The target is bacterial citrate lyase holo-[acyl-carrier protein] synthase.

Target sequence: MNGINVTITDMMNCRDRRVSIQNELISKYDKPVLSFCMNIPGPVKTNELIRKAFDSGKAELLKALSAHNITILHTEEFHEPSGDELIMALDAPAEDIKTLATEIEESHPLGRLFDMDVIGTDGMKLSRGTYRKCIICGCQAQECARSRKHSVEELQAKIEELLNQFSI

Starting binder sequence: NDDDSELNPRKLRTLRRSAERLARHHPSFDEEDVEDIVRRIEDGFESGRRRKIVRKVLKEIEERVLAYGGSDNGEALRATAEMMELLR

Folding the sequences together gives this model.
């Protein structure tokens, strides 16, 4: 993976900023918030190919919101070594937003790399209803992580394969 | 070169608590990992190879936390940072 290596501190600060913005938007708009991040294993969280994948996921998300006449109340977007992020306050029921996000994650060629979370006005993250699938074997991703069934190198090699195929 | 050259009972207790919090909040860590982390750090301080062994253990933890977690691992990230600071 070509790119800048991040530390645990970098990721902790990125996570804290994300939560702070989510809380601020919920307080201001009293509407659900969508947070879109990339799920990239290892210390490199973004590069040119990963950013293109993020931009494609963002484009599909904006297209879906427009098709359902969902108003975007506020948008924040970050592109730093800690990763590519989009955070939006949206004027729609949280469950409807989660359904759209899950459909993109499951249908997009790179959807396994998308992490589209919806935060309700109570500050709680909506669950998927189904488990996320492993990018290598298609089994439950959380079980693969717990058992360390795939090495970091295997995960990165699979992701690089998917990213290169998408960019051609 | 500081009082931090030894693994006193307070530091050991703090290390164990942080490792336990990591295991509660990160899917790739369990209770056996907690015991392994603590034992390896203790062995490092006892063997006189503290700097090398601590660096290796912390690097392995960092790599695993960054490899297998989703975007919402705030408690696991914090626990890892605490161990790094404790053993600096």

Every structure and binding outcome here is predicted from modeled complexes of the two proteins, not measured.

Once S71T/D72G/L77Q is introduced, the starting design becomes a far weaker binder in the prediction. Before the change, binder S71 hydrogen-bonds to target D115 and D117, binder D72 grazes target K125, and binder L77 rests against target I8, M11 and M12. The variant cannot be placed reliably, so its contacts are unknown. Threonine's extra methyl may crowd the polar site, or glutamine's amide may suit the hydrophobic patch poorly. The starting design remains the incumbent, the best so far and the parent of the next variant.

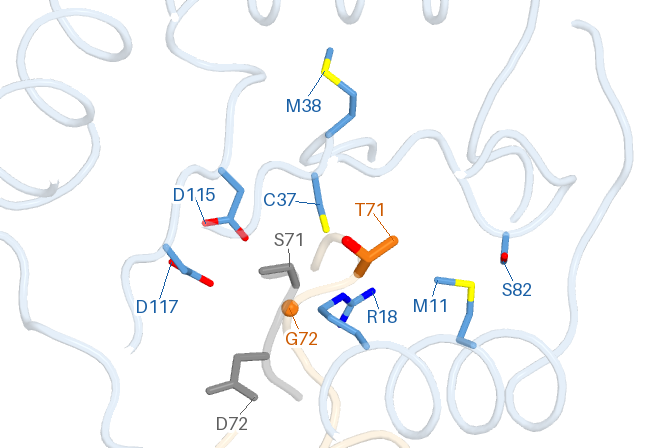
S71T and D72G near target M38, D115 and D117, with old side chains gray, new ones orange and target residues blue. Dashes in these pictures mark polar contacts in a single prediction; a bond that most other predictions lack is treated as absent in the text.

Predicted binding after V38L/L77A/A81L is about unchanged. In binder helix 4, alanine at 77 keeps target I8 and M12 but no longer reaches M11, while leucine at 81 extends from target M12 to I8 and T9. The added bulk may compensate for the bulk removed one turn away. Binder position 38, in helix 2, has no lasting contact with either side chain. None of these substitutions is kept.

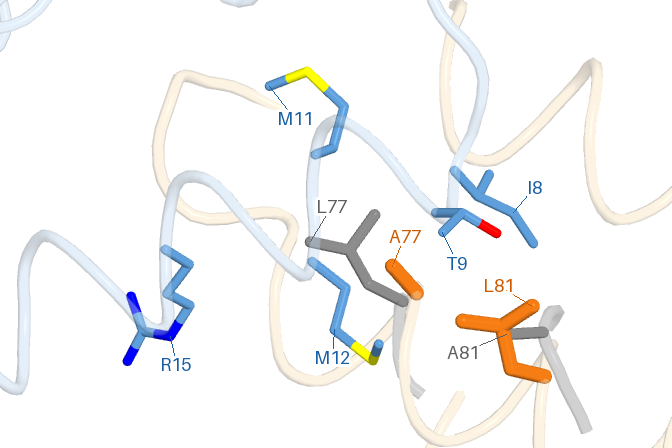
L77A and A81L beside target I8, T9, M11 and M12.

If S28Q/L66Q/G74D is applied, binding is expected to go down. Some contacts look attractive: binder loop residue Q28 engages target A145 and R148, and D74 in helix 4 forms salt bridges with target R15 and R18. In helix 3, binder Q66 still lies against target I8 and P43 but loses a backbone hydrogen bond to K45. Placing an amide where leucine covered nonpolar surface may cost more than the new contacts return. The incumbent stays.

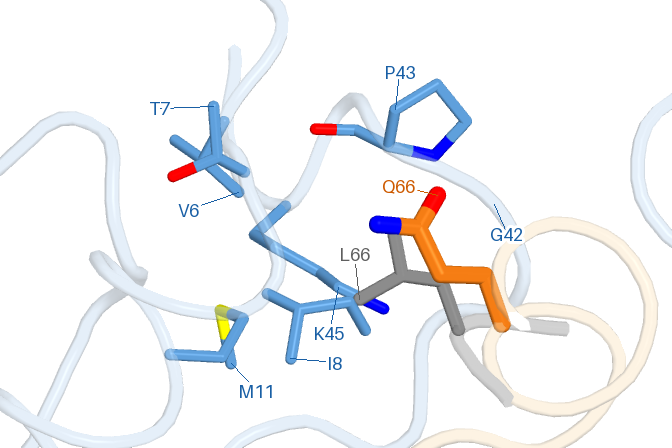
L66Q among target I8, G42, P43 and K45.

Here S28W/T80V lowers predicted binding. Where the binder's serine only skimmed the surface, W28 spreads over target A145, V152 and L155. Meanwhile binder Y68 loses target L155, and binder R64 stops leaning on target R148, suggesting that the large ring partly displaces existing contacts. Binder V80 meets target I8, as threonine did. The variant is set aside.

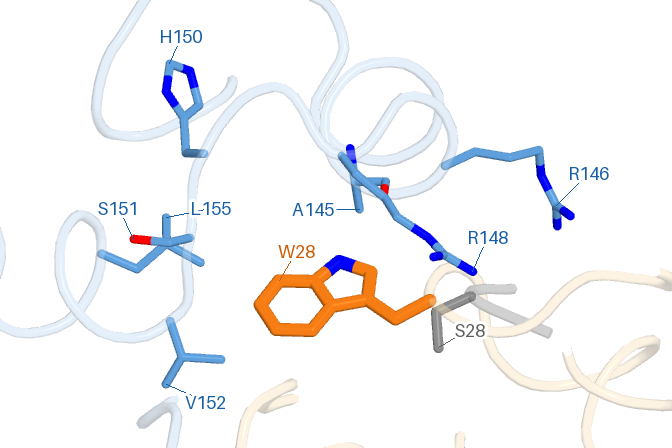
S28W with target A145, R148, V152 and L155.

V65S/L66K leaves the binder's modeled hold on the target far looser than the incumbent's. Both original helix 3 side chains cover target I8, and binder L66 also touches target P43 while its backbone bonds to G42 and K45. No dependable arrangement emerges for the variant. A hydroxyl and a charged amine are probably poor replacements for this hydrophobic cover, and the starting design continues.

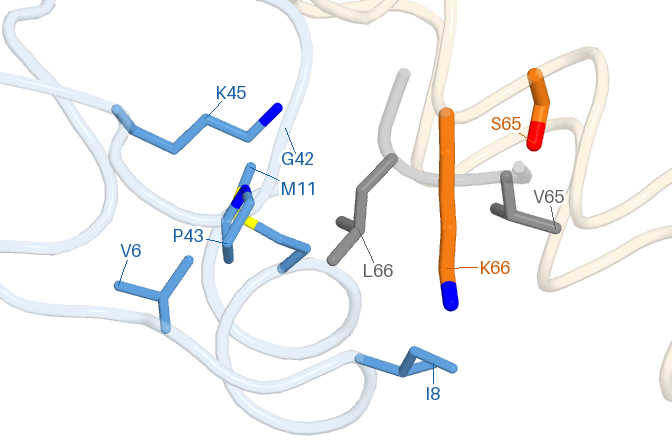
V65S and L66K near target I8, G42, P43 and K45.

With S28R/G74S/R78V introduced, the design becomes a tighter predicted binder. Binder R28 hydrogen-bonds through its backbone to target R148 and through its side chain to the backbone of target H150. In helix 4, S74 gains a hydrogen bond to target R15, and V78 trades arginine's salt bridge with target D16 for nonpolar contact with M12. Any of these could contribute, and all three pass into the new incumbent.

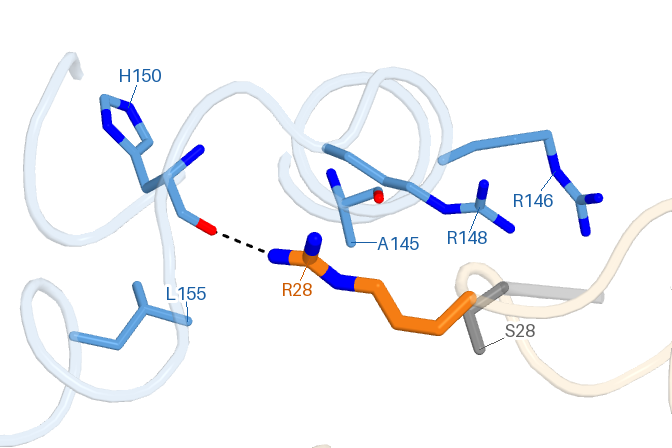
S28R beside target A145, R148 and H150.

After A23G/R28F/E62K, computed binding is reduced. Binder F28 lies against target A145, but its ring cannot donate arginine's hydrogen bond to target H150. Binder K62, in helix 3, still touches target I8 but loses glutamate's bond to that residue's backbone. These losses may outweigh a new backbone hydrogen bond from G23, in binder helix 1, to target R146. The incumbent is retained.

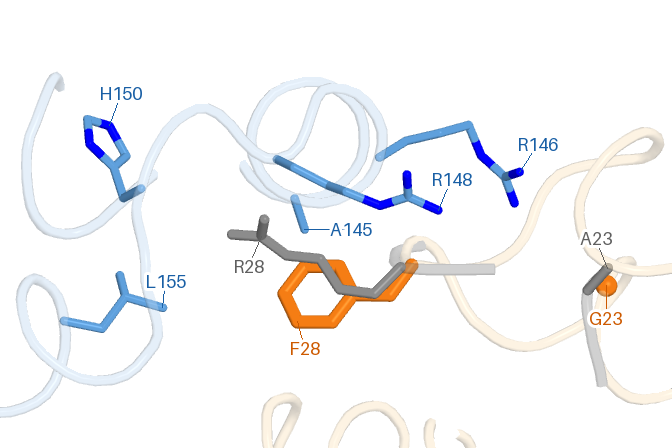
R28F and A23G with target A145, R146, R148 and H150.

Applying D33E/E62D is predicted to send binding sharply down. In the incumbent, D33 of helix 2 forms a salt bridge with target R148, and E62 reaches the backbone of target I8. Both substitutions preserve charge but alter length by one methylene, so reach may matter at either site. The variant's placement is too uncertain to check this, and it is dropped.

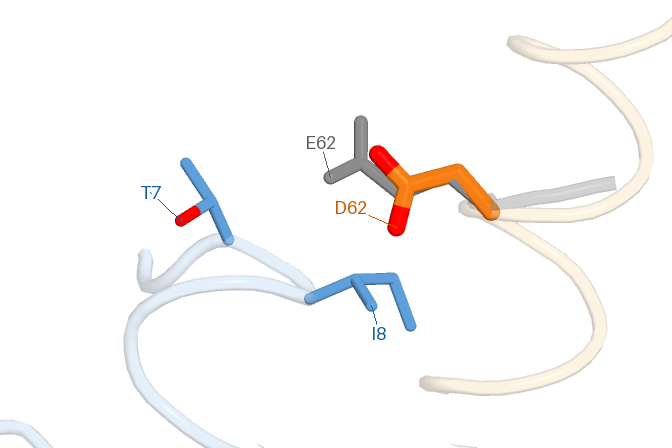
E62D next to target T7 and I8.

Here L58F/A81V raises predicted binding. Binder V81 touches target M12, as alanine did, and its extra methyl groups may fit the methionine more snugly. Position 58 in binder helix 3 has no persistent target contact before or after, so any effect of phenylalanine is probably indirect. Elsewhere, binder E62 gains contact with target T7, while binder L77 loses target M12. The contacts do not settle which substitution helps, and both are carried forward.

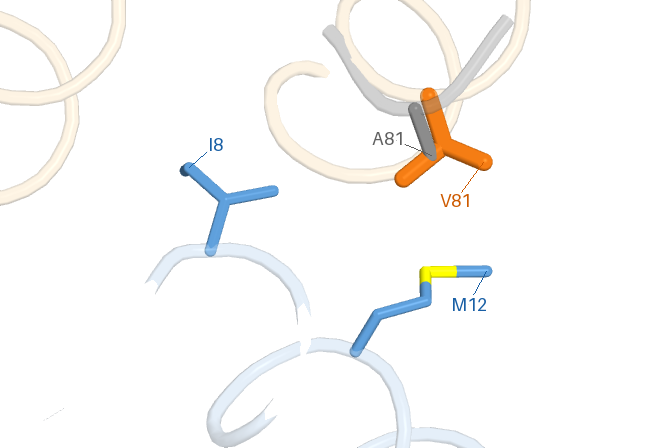
A81V beside target I8 and M12.

S5D/D36S leaves the computed hold on the target about as it was. Neither binder position, 5 in a loop or 36 in helix 2, engages the target consistently in either form. A salt bridge appears between binder D30 and target R148 without evident benefit, and the incumbent stands.

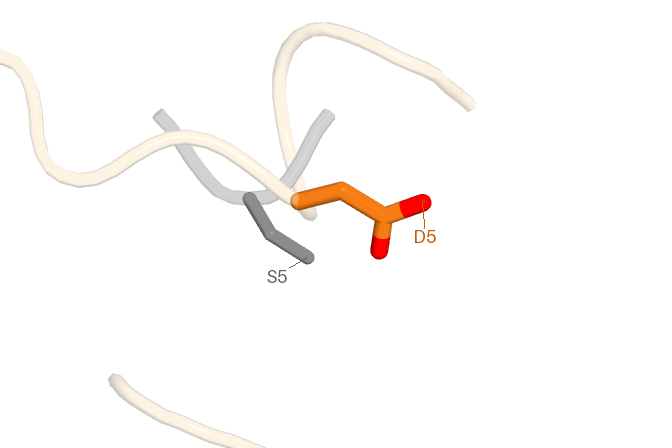
S5D, with no target residue close enough to draw.

Once E62Y/L66T/V81W is introduced, the design is predicted to bind far more weakly. Binder Y62 bonds to the backbone of target V6 and T7 instead of I8. The shorter T66 keeps its backbone bonds but gives up packing against target T7, I8 and P43, and binder V65 also loses I8. Binder W81 remains on target M12. Uncovering the surface around target I8 is a plausible cause, though the two bulky rings could contribute. Nothing is carried forward.

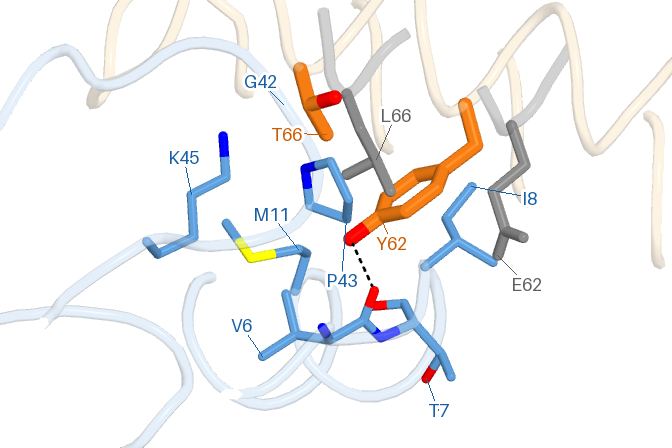
L66T and E62Y among target V6, T7, I8, G42 and P43.

Modeled binding after D72A/T80Y is greatly reduced. Alanine at binder 72 removes a negative charge close to target D115, but also a salt bridge with target K125. Binder Y80 still meets target I8, while binder S71 loses its backbone bond to target D115 and binder L66 leaves target P43. The missing bridge or the larger ring may shift how helix 4 sits. The incumbent stays in place.

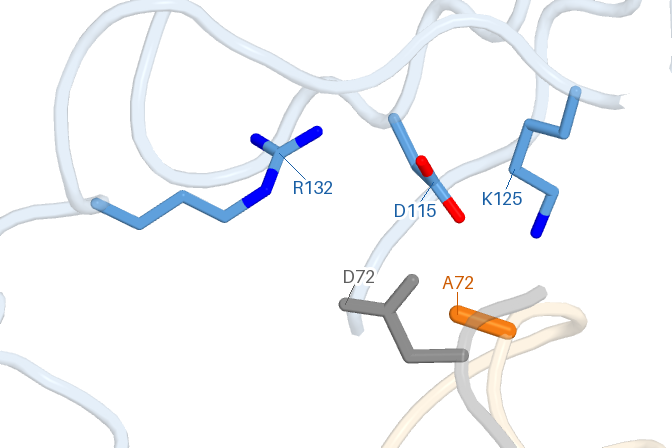
D72A near target D115, K125 and R132.

If H26N/D36S/E63K is applied, binding is expected to stay roughly flat. Binder loop residue H26 only brushes target R146, and asparagine there finds no regular partner. Binder positions 36 and 63 remain without stable target contacts, which may explain why even a charge reversal passes with little effect. These substitutions are not adopted.

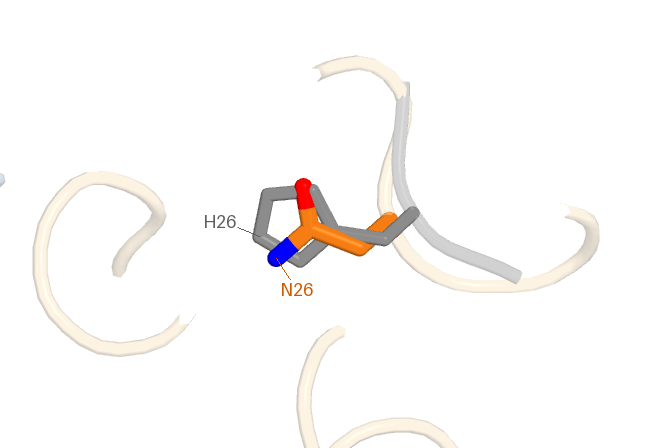
H26N, with no target residue near enough to show.

Here F29R/D33T lowers predicted binding steeply. The backbone of binder F29 hydrogen-bonds to target R146, whereas R29 loses that bond and lies against target R148. Binder T33 cannot replace aspartate's salt bridge to that same arginine, and binder R28 loses its bond to target H150. Target R148 thus exchanges a negative partner for a positive neighbor, which is probably unfavorable. The incumbent is unchanged.

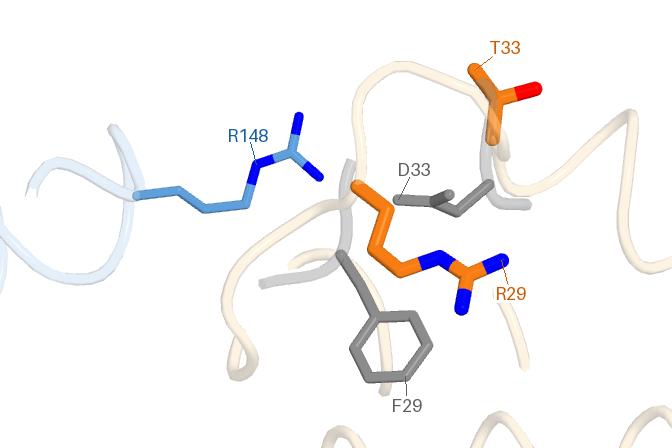
F29R and D33T at target R148, with the old binder laid onto the new pose.

D3E/R55E/Y68T leaves the predicted hold on the target tighter than the incumbent's. Binder loop residue Y68, which touched target A145, V152 and L155 at the start, by now only grazes target K45 and Q142. With threonine there, the backbone hydrogen-bonds to target K45, perhaps because a smaller side chain lets the loop settle. Binder positions 3 and 55 have no sustained target contacts, although indirect effects cannot be excluded. This variant becomes the incumbent.

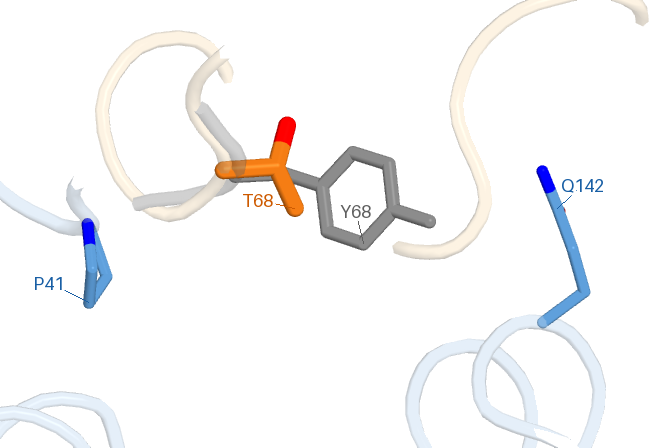
Y68T beside target P41 and Q142.

With E62L/L77I in place, the design becomes a far weaker binder in the model. Binder I77 adds target M12 to its contacts with I8 and M11, but L62 cannot make glutamate's hydrogen bond to the target I8 backbone. Binder V65 and L66 both lose I8, and binder S74 loses its bond to target R15. The glutamate may help position helix 3, consistent with the declines in variants carrying lysine, aspartate or tyrosine there. Neither substitution is kept.

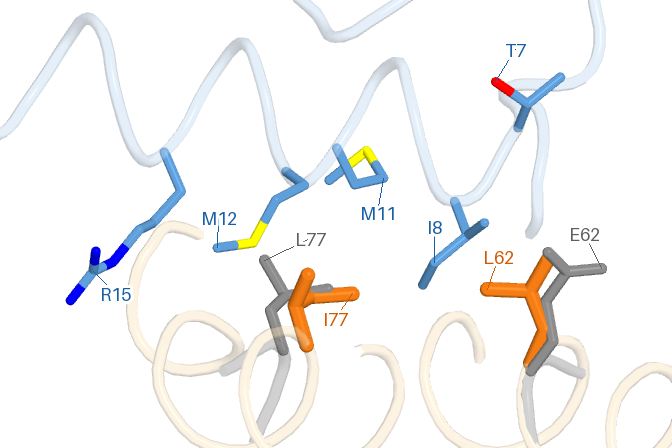
L77I and E62L with target T7, I8, M11, M12 and R15.

Predicted binding after G69N/S71D/T80I is much reduced. Binder S71 hydrogen-bonds to target D115 and D117, whereas D71 loses those bonds and brings its own negative charge close to D115, making repulsion a likely contributor. Binder N69 settles against target N39 and binder I80 stays on target I8, but binder T68 loses its backbone bond to target K45. The incumbent holds.

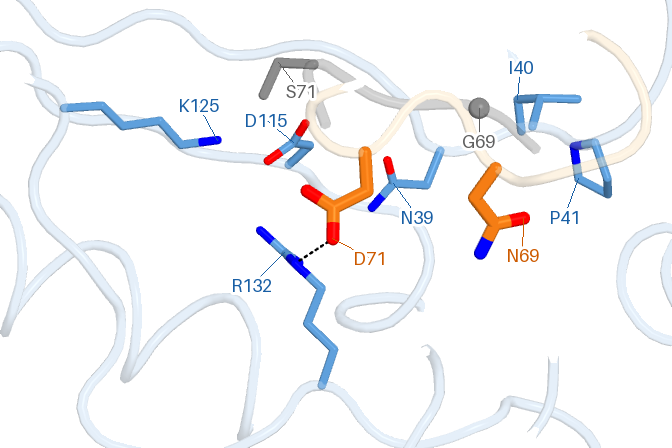
S71D and G69N near target N39, P41 and D115, with the old binder laid onto the new pose.

The best design overall carries D3E/S28R/R55E/L58F/Y68T/G74S/R78V/A81V. Its interface is modeled with confidence, and it is predicted to bind far better than the start.

Final binder sequence: NDEDSELNPRKLRTLRRSAERLARHHPRFDEEDVEDIVRRIEDGFESGRRRKIVEKVFKEIEERVLATGGSDNSEALVATVEMMELLR

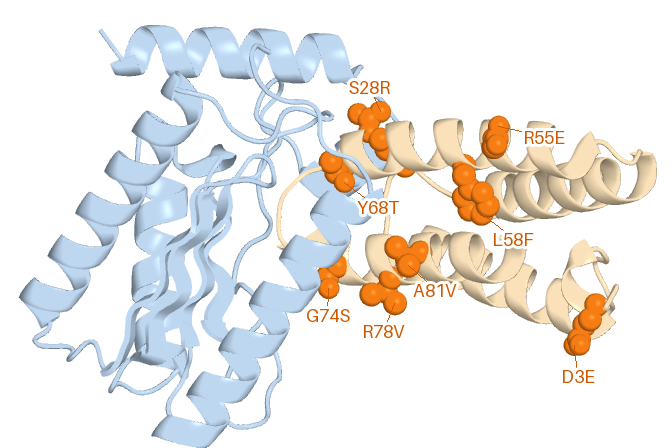
The whole final complex, with the target pale blue, the binder pale orange and side chains that differ from the start as orange spheres.

The predictions favor a binder that covers target I8, M11, M12 and P43 with modest, mostly aliphatic side chains: V65 and L66 from helix 3, and L77, V78, T80 and V81 from helix 4. Every variant with a polar residue at binder 66 or a replacement for T80 fares worse, though always alongside other substitutions.

Around that patch, they favor closely matched polar partners. Binder E62 accepts a hydrogen bond from the target I8 backbone, the small hydroxyl of S71 serves target D115 and D117, S74 meets target R15, and D72 pairs with target K125. The backbones of binder L66, T68 and G70 bond to target G42, K45, M38 and N39, with compact threonine apparently suiting position 68. Across target R146, R148 and H150, the preferred binder residues are R28 as a long hydrogen-bond donor, F29 with its backbone bond, and D33 as the acidic partner for R148.

Because substitutions come in groups, individual preferences remain inferences. Taken together, the predictions argue against an acid at binder 71, more positive charge at 29 and 33, aromatic rings at 28, and changes to the length or charge of the acids at 33 and 62. They favor adding contacts while keeping both the hydrophobic cover on target I8 and these polar anchors intact.